# Mutating a minibinder against an L,D-TPase catalytic domain-containing protein

The target, from Candidatus Yanofskybacteria, is an L,D-TPase catalytic domain-containing protein, or possibly one domain of it: MIRKYAIFGAICFSFLFAYSASASSAGEIAYSDDGKPLPVSDPAMGPQTAPIPPNALNLPKKIVVDLSTQSLSYYYGDQYKVGEFKISSGLPRTPTPVGTFQIQSKIPIKAYAGRNYYLPNTKWNLKITSAGHYIHGAYWHNNFGRPMSHGCVNVSYADMSSLYSFADVGTSVIIRR

The starting minibinder has 72 residues: QDENYEQFRRLMQEGMEEGGEDDTPPTPSEKREMDSLVERIMKNGLDSLSEQQRERIKTFARRQGNYMRRNQ

Here is the predicted structure of the unmutated complex.
């Protein structure tokens, strides 16, 4: 589909090493953003957030990108963290903008193009600025945790499918240092 | 369906990891060719491409992997 390959404002490309994994032991307590421990149902299930109560699902959704830690967290409301993972944001010369945004559109598949690159069939694209910054999956690198892009927020495919399903048009996106 | 996408993804990653010096930018004609080949993979699977066509995708991916490494 030609519209799915919107090539104007393609910004997202980066490349640097991410190191994998330090060990997390099973049984660590999940915490809310205010530092209170969340209930955990089974600590032997590894690193996961506590169960979210059903009435929290009606709270406004929020995505928070922390550029200093190269991480993204997403929530129902202010307290109920659904998930958190490493990302790759813009390089210093092409920074990811700081501020409060809303998801403007969800594009299942698009191409990302610049003068010297073409990355077809990139999945799970969330437009966050009119200038063409996206949060999107990236199939071409595994260097999450380091700035690498031309301004977009790169997410692994493993993490992006869940985030894409969670997010709605109008979901708040806070990008901070 | 998901298998076809994973075949496409794996082929692109293999090419990008091959290395080398050639980071020539893709031409508009090459971009259109890649769109066509990728569409065939999505619809009919990787086996619908000739070995020469699969190698063209890998060469395209290799050039981009080389560009990416050089422009960090």
């Amino acid at each position: 589909m030609i519209r799915k390959y919107a090539i104007f404002g393609a910004i997202c490309f980066s490349f640097l090493f991410a190191y994998s994994a330090s060990a997390s032991s099973a049984g660590e307590i999940a915490y809310s953003d205010d530092g209170k421990p969340l209930p955990v149902s089974d600590p032997a299930m590894g690193p996961q957030t506590a169960p979210i109560p059903p009435n929290a699902l009606n709270l406004p959704k929020k995505i928070v990108v922390d550029l200093s830690t190269q991480s993204l967290s997403y929530y129902y409301g202010d307290q109920y963290k659904v998930g958190e993972f490493k990302i790759s944001s813009g390089l210093p010369r092409t920074p990811t903008p700081v501020g409060t945004f809303q998801i403007q559109s969800k594009i299942p598949i698009k191409a990302y193009a610049g003068r010297n690159y073409y990355l077809p069939n990139t999945k799970w694209n969330l437009k966050i600025t009119s200038a063409g910054h996206y949060i999107h999956g990236a199939y071409w690198h595994n260097n999450f945790g380091r700035p690498m892009s031309h301004g977009c927020v790169n997410v692994s495919y493993a993490d992006m499918s869940s985030l894409y399903s969670f997010a709605d048009v109008g979901t708040s996106v806070i990008i901070r240092r | 369906q998901d298998e076809n996408y994973e075949q496409f993804r794996r082929l692109m990653q293999e090419g990008m990891e091959e290395g080398g010096e050639d980071d020539t930018p893709p031409t508009p004609s090459e971009k259109r060719e890649m769109d066509s080949l990728v569409e065939r993979i999505m619809k009919n699977g990787l086996d619908s491409l000739s070995e020469q066509q699969r190698e063209r995708i890998k060469t395209f991916a290799r050039r981009q992997g080389n560009y990416m490494r050089r422009n960090q």

The site is rich in aromatic side chains and is made mostly of strands and loops. Binder helix 1 lies against target P120, N121, K123, Y139, W140 and Y157. The following loop and helices 2 and 3 cover the target stretch from N116 to N121, and the binder's C-terminal end reaches target W140 and M148.

All structures here are computed rather than measured, as is every verdict on whether binding rises, falls or holds. Each candidate is built from, and compared with, the best design so far, called the baseline.

## M34L

What happens when binder M34, in helix 2, becomes leucine?

Result: Computed binding goes up, and M34L joins the baseline. The methionine has no lasting contact with the target, whereas leucine rests against target Y118 and P120. Its branched, less flexible side chain probably fits those rings better.

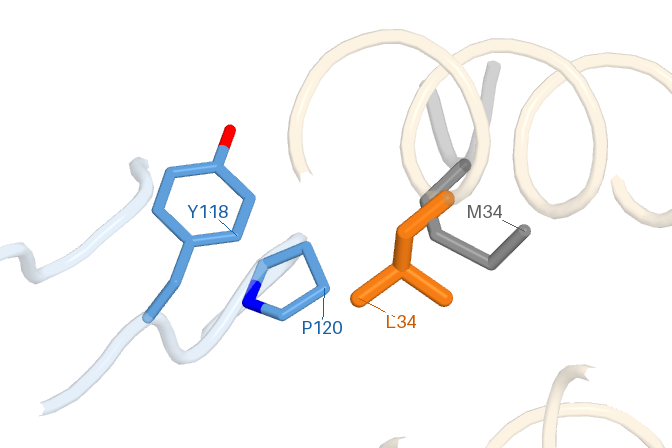
M34L beside target Y118 and P120, with the old side chain in gray, the new one in orange and target residues in blue. The close-ups each come from a single predicted structure, whose polar contacts are dashed; the text counts only contacts that most of the models share.

## D35F and Y67N

How does the binder fare with D35F in helix 2 and Y67N in helix 3?

Result: This candidate is predicted to bind much more weakly and is dropped. F35 still touches target Y118 but cannot hydrogen-bond to it as aspartate does, and N67 gives up the tyrosine's contact with target N116 and Y117. Either loss could matter, despite a new hydrogen bond from binder K31 to the target G114 backbone.

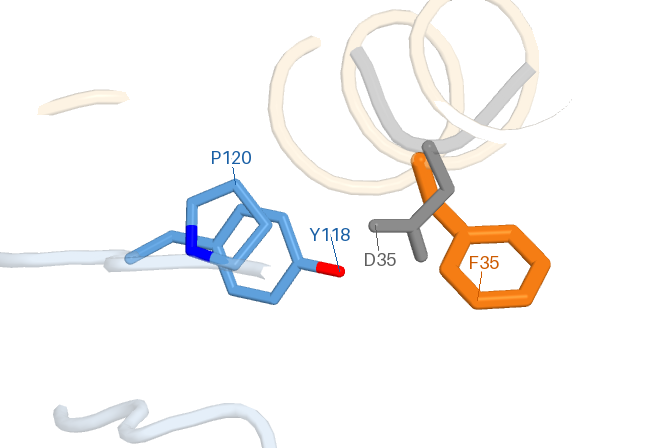
D35F with target Y118 and P120.

## T27S and L34M

What if binder loop residue T27 becomes serine while L34 returns to methionine?

Result: Computed binding goes down, so the baseline stands. Neither threonine nor serine at 27 steadily engages the target, while M34 loses the leucine's contact with target Y118 and P120. The reversal is the likely cause, given the result for M34L alone, though T27S may contribute.

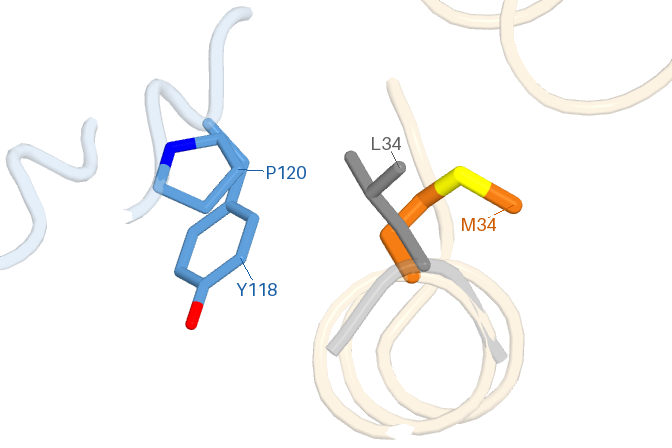
L34M with target Y118 and P120.

## N71D

What does a negative charge do at binder position 71, at the end of helix 3?

Result: N71D leaves predicted binding about the same and is not kept. Asparagine only grazes target L91. Aspartate forms a salt bridge and a backbone hydrogen bond with target R93, and also hydrogen-bonds to target H150. The cost of stripping water from these polar groups may cancel the gain.

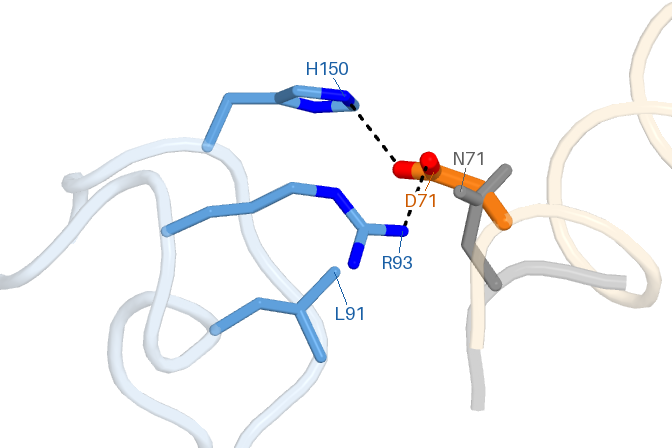
N71D with target L91, R93 and H150.

## Q64W

How does tryptophan compare with the binder's Q64 in helix 3?

Result: Q64W is predicted to weaken binding greatly and is discarded. Glutamine lies against target Y117 and hydrogen-bonds to the backbone of target Y118. With tryptophan, the binder cannot be placed reliably, perhaps because the bulky ring neither fits the space nor reproduces that bond.

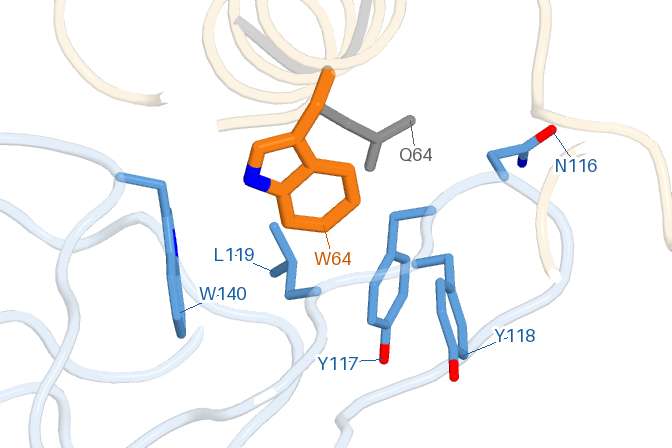
Q64W laid onto the earlier design's pose, with target N116, Y117, Y118, L119 and W140.

## P26A

What follows from changing P26, in the binder's first connecting loop, to alanine?

Result: The candidate is predicted to bind more weakly, and proline stays. Its faint contact with target N116 and Y118 disappears, although binder Q64 gains contact with target L119. Since so little contact is lost, proline's value may lie in stiffening the loop.

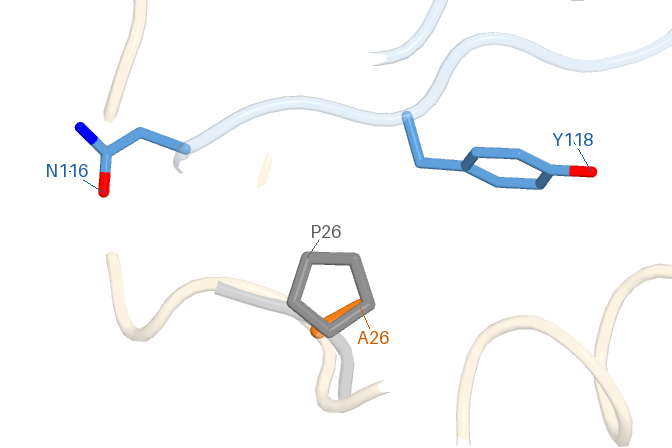
P26A with target N116 and Y118.

## F8Y

What is the effect of adding a hydroxyl to binder F8 in helix 1?

Result: With F8Y, computed binding goes down sharply, and the baseline is unchanged. Phenylalanine nestles among target P120, N121 and Y139. Tyrosine still touches N121 and Y139, and it hydrogen-bonds to Y139 and the P120 backbone. However, binder Q13 loses its hydrogen bond to the target Y139 backbone, and binder Q64 loses contact with target Y117. Making room for the hydroxyl may shift the wider interface.

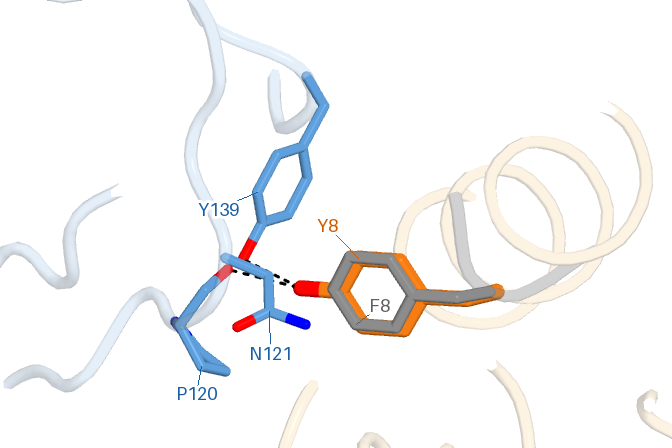
F8Y with target P120, N121 and Y139.

## F8D

What about aspartate at the same binder position?

Result: F8D is predicted to weaken binding severely and is set aside. No dependable bound arrangement emerges. A short, charged side chain is presumably a poor substitute for a nonpolar ring against target P120, N121 and Y139.

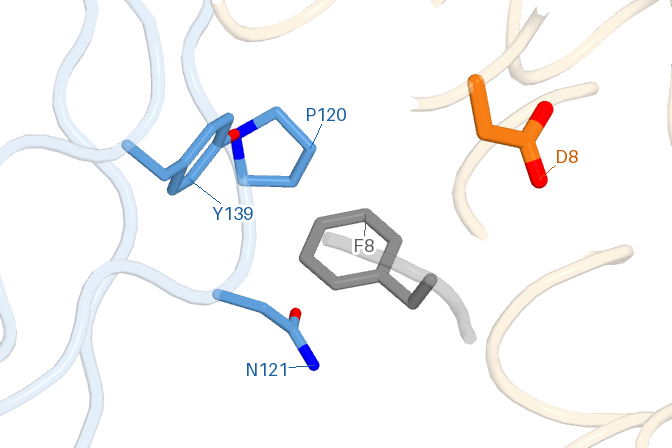
F8D laid onto the earlier design's pose, with target P120, N121 and Y139.

## F8L and Y67N

How does the binder respond to F8L in helix 1 together with Y67N in helix 3?

Result: Computed binding falls far below the baseline, and neither mutation is kept. The pair removes the ring facing target P120, N121 and Y139 and the ring facing target N116 and Y117. The binder's placement becomes uncertain, and the effects of the two mutations cannot be separated.

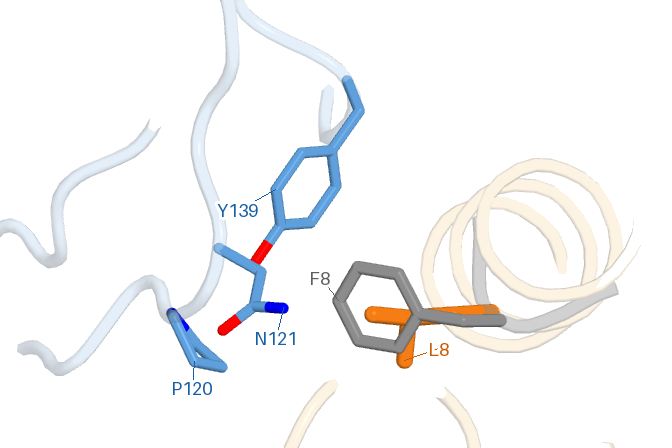
F8L with target P120, N121 and Y139.

## M12V

What happens when valine replaces binder M12 in helix 1?

Result: This candidate is expected to bind far more weakly, so methionine remains. M12 leans on target Y139, while the valine version has no trustworthy modelled position. Valine may be too short to reach the ring, and its β-branched shape is also less suited to a helix.

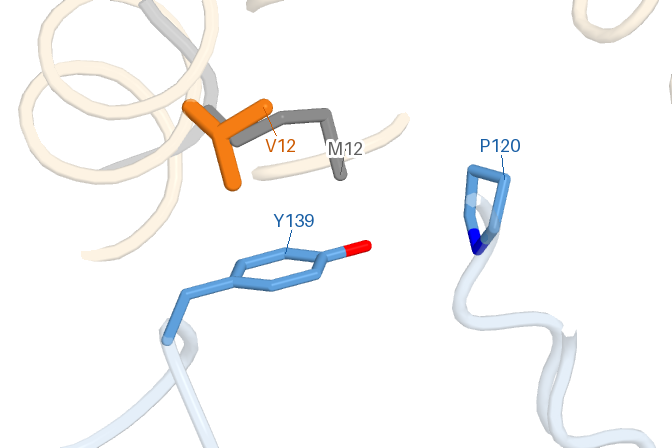
M12V laid onto the earlier design's pose, with target P120 and Y139.

## F8W and K31W

What do tryptophans do in place of binder F8 in helix 1 and K31 in helix 2?

Result: Together they are predicted to weaken binding greatly, and both are dropped. In the baseline, F8 meets target P120, N121 and Y139, and K31 lies along target Y118. The new complex is too uncertain for its contacts to be read. Crowding at either position is a plausible cause.

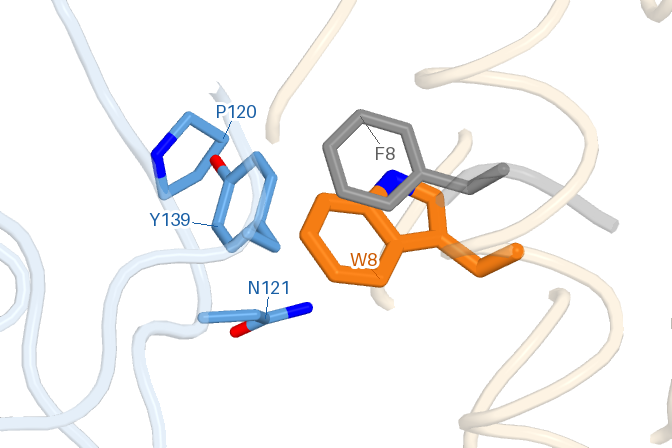
F8W with target P120, N121 and Y139.

## Q13E and P25S

What comes of pairing Q13E in binder helix 1 with P25S in the following loop?

Result: Computed binding goes down steeply, and the baseline holds. Glutamine's hydrogen bond to the target Y139 backbone is lost, with glutamate only brushing target Y139 and N142. Serine keeps proline's contact with target N116 and adds a hydrogen bond to it. The lost bond, the new charge or a looser loop could each be responsible.

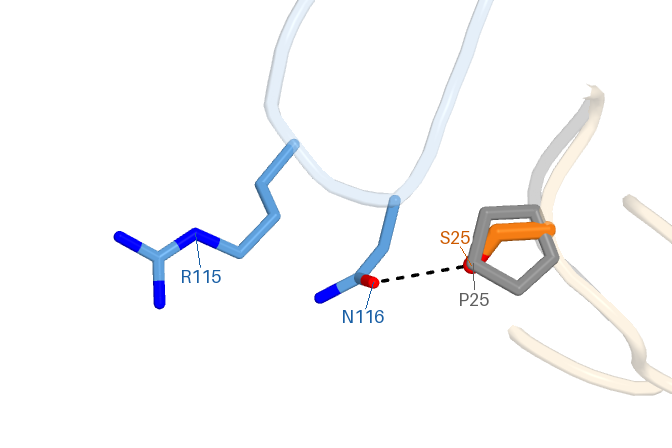
P25S with target R115 and N116.

## K31A

What if binder K31, in helix 2, is shortened to alanine?

Result: The binder is predicted to bind much more weakly, so K31A is not adopted. Lysine lies against target Y118, whereas the alanine candidate finds no convincing position on the target. This suggests that a long side chain is needed to reach the tyrosine ring.

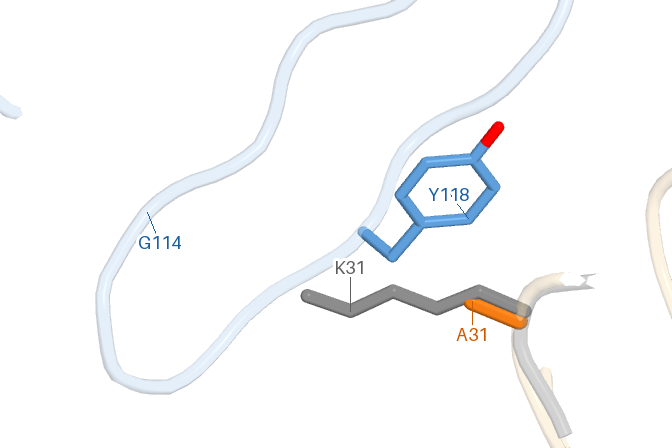
K31A with target G114 and Y118.

## K31R

What if the same lysine becomes arginine?

Result: K31R is predicted to strengthen binding and joins M34L in the baseline. Arginine preserves the contact with target Y118 and adds a hydrogen bond to the target G114 backbone. Its longer reach and guanidinium tip probably let it do both at once.

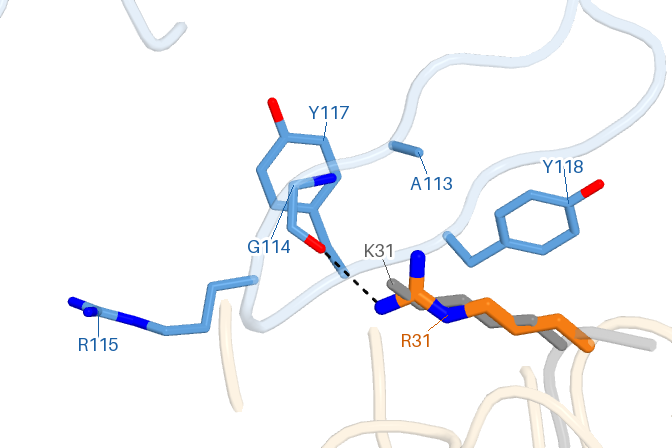
K31R with target A113, G114, R115, Y117 and Y118.

## R9I and F60I

How does the binder fare with isoleucines replacing R9 in helix 1 and F60 in helix 3?

Result: It is predicted to bind more tightly, and both mutations are carried forward. I9 touches target Y139 and Y157 as arginine does, and neither residue at 60 has a persistent target contact in this comparison. Elsewhere, binder P26 gains contact with target Y117, while binder L34 loses contact with target Y118. These contacts do not clearly explain the gain, and neither mutation can be credited alone.

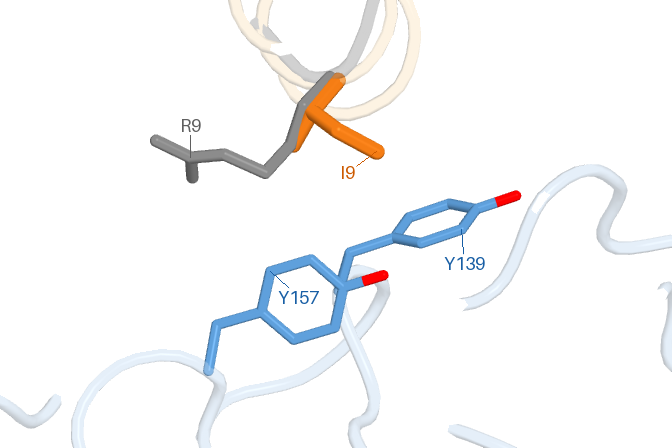
R9I with target Y139 and Y157, the old binder laid onto the new pose.

## The final design

The best design overall carries R9I, K31R, M34L and F60I: QDENYEQFIRLMQEGMEEGGEDDTPPTPSERRELDSLVERIMKNGLDSLSEQQRERIKTIARRQGNYMRRNQ

It is predicted to bind far more tightly than the starting minibinder, and its interface is modelled with confidence.

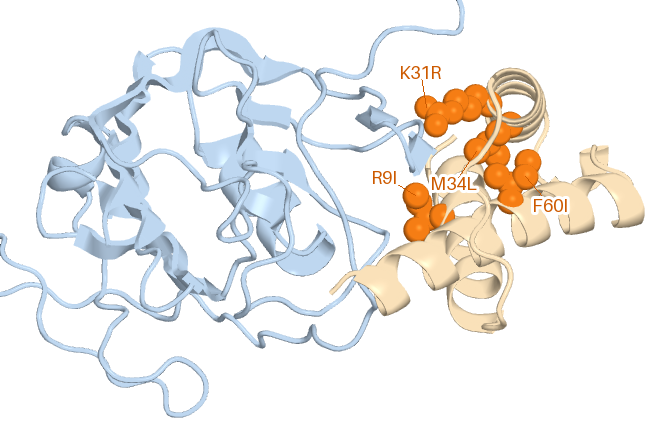
The whole final complex, with the target in pale blue, the binder in pale orange and the side chains that differ from the start as orange spheres.

## What does this target want from a binder?

Around target P120, Y139 and Y157, the predictions favor a largely nonpolar face on binder helix 1. Phenylalanine is preferred at 8 and methionine at 12. Isoleucine at 9 and a backbone-bonding glutamine at 13 also belong to the favored face, though their evidence comes from paired mutations.

Along target G114 to P120, the predictions favor close packing combined with hydrogen bonds to the target backbone. Binder R31 reaches the G114 and R115 backbone in the final model, and binder Q64 bonds to that of Y118. Leucine suits binder position 34, against target P120, and proline suits loop position 26. Binder Y5, M16, P25, D35, V38, Y67, M68 and Q72 complete the interface, but none is tested alone.

The predictions argue against polar groups at binder position 8, short side chains at 12 and 31, and tryptophan at 64. They also disfavor both pairs that replace binder Y67 with asparagine. Extra hydrogen bonds or salt bridges do not by themselves raise computed binding, and a new bond looks most promising when the existing packing and backbone bonds stay intact.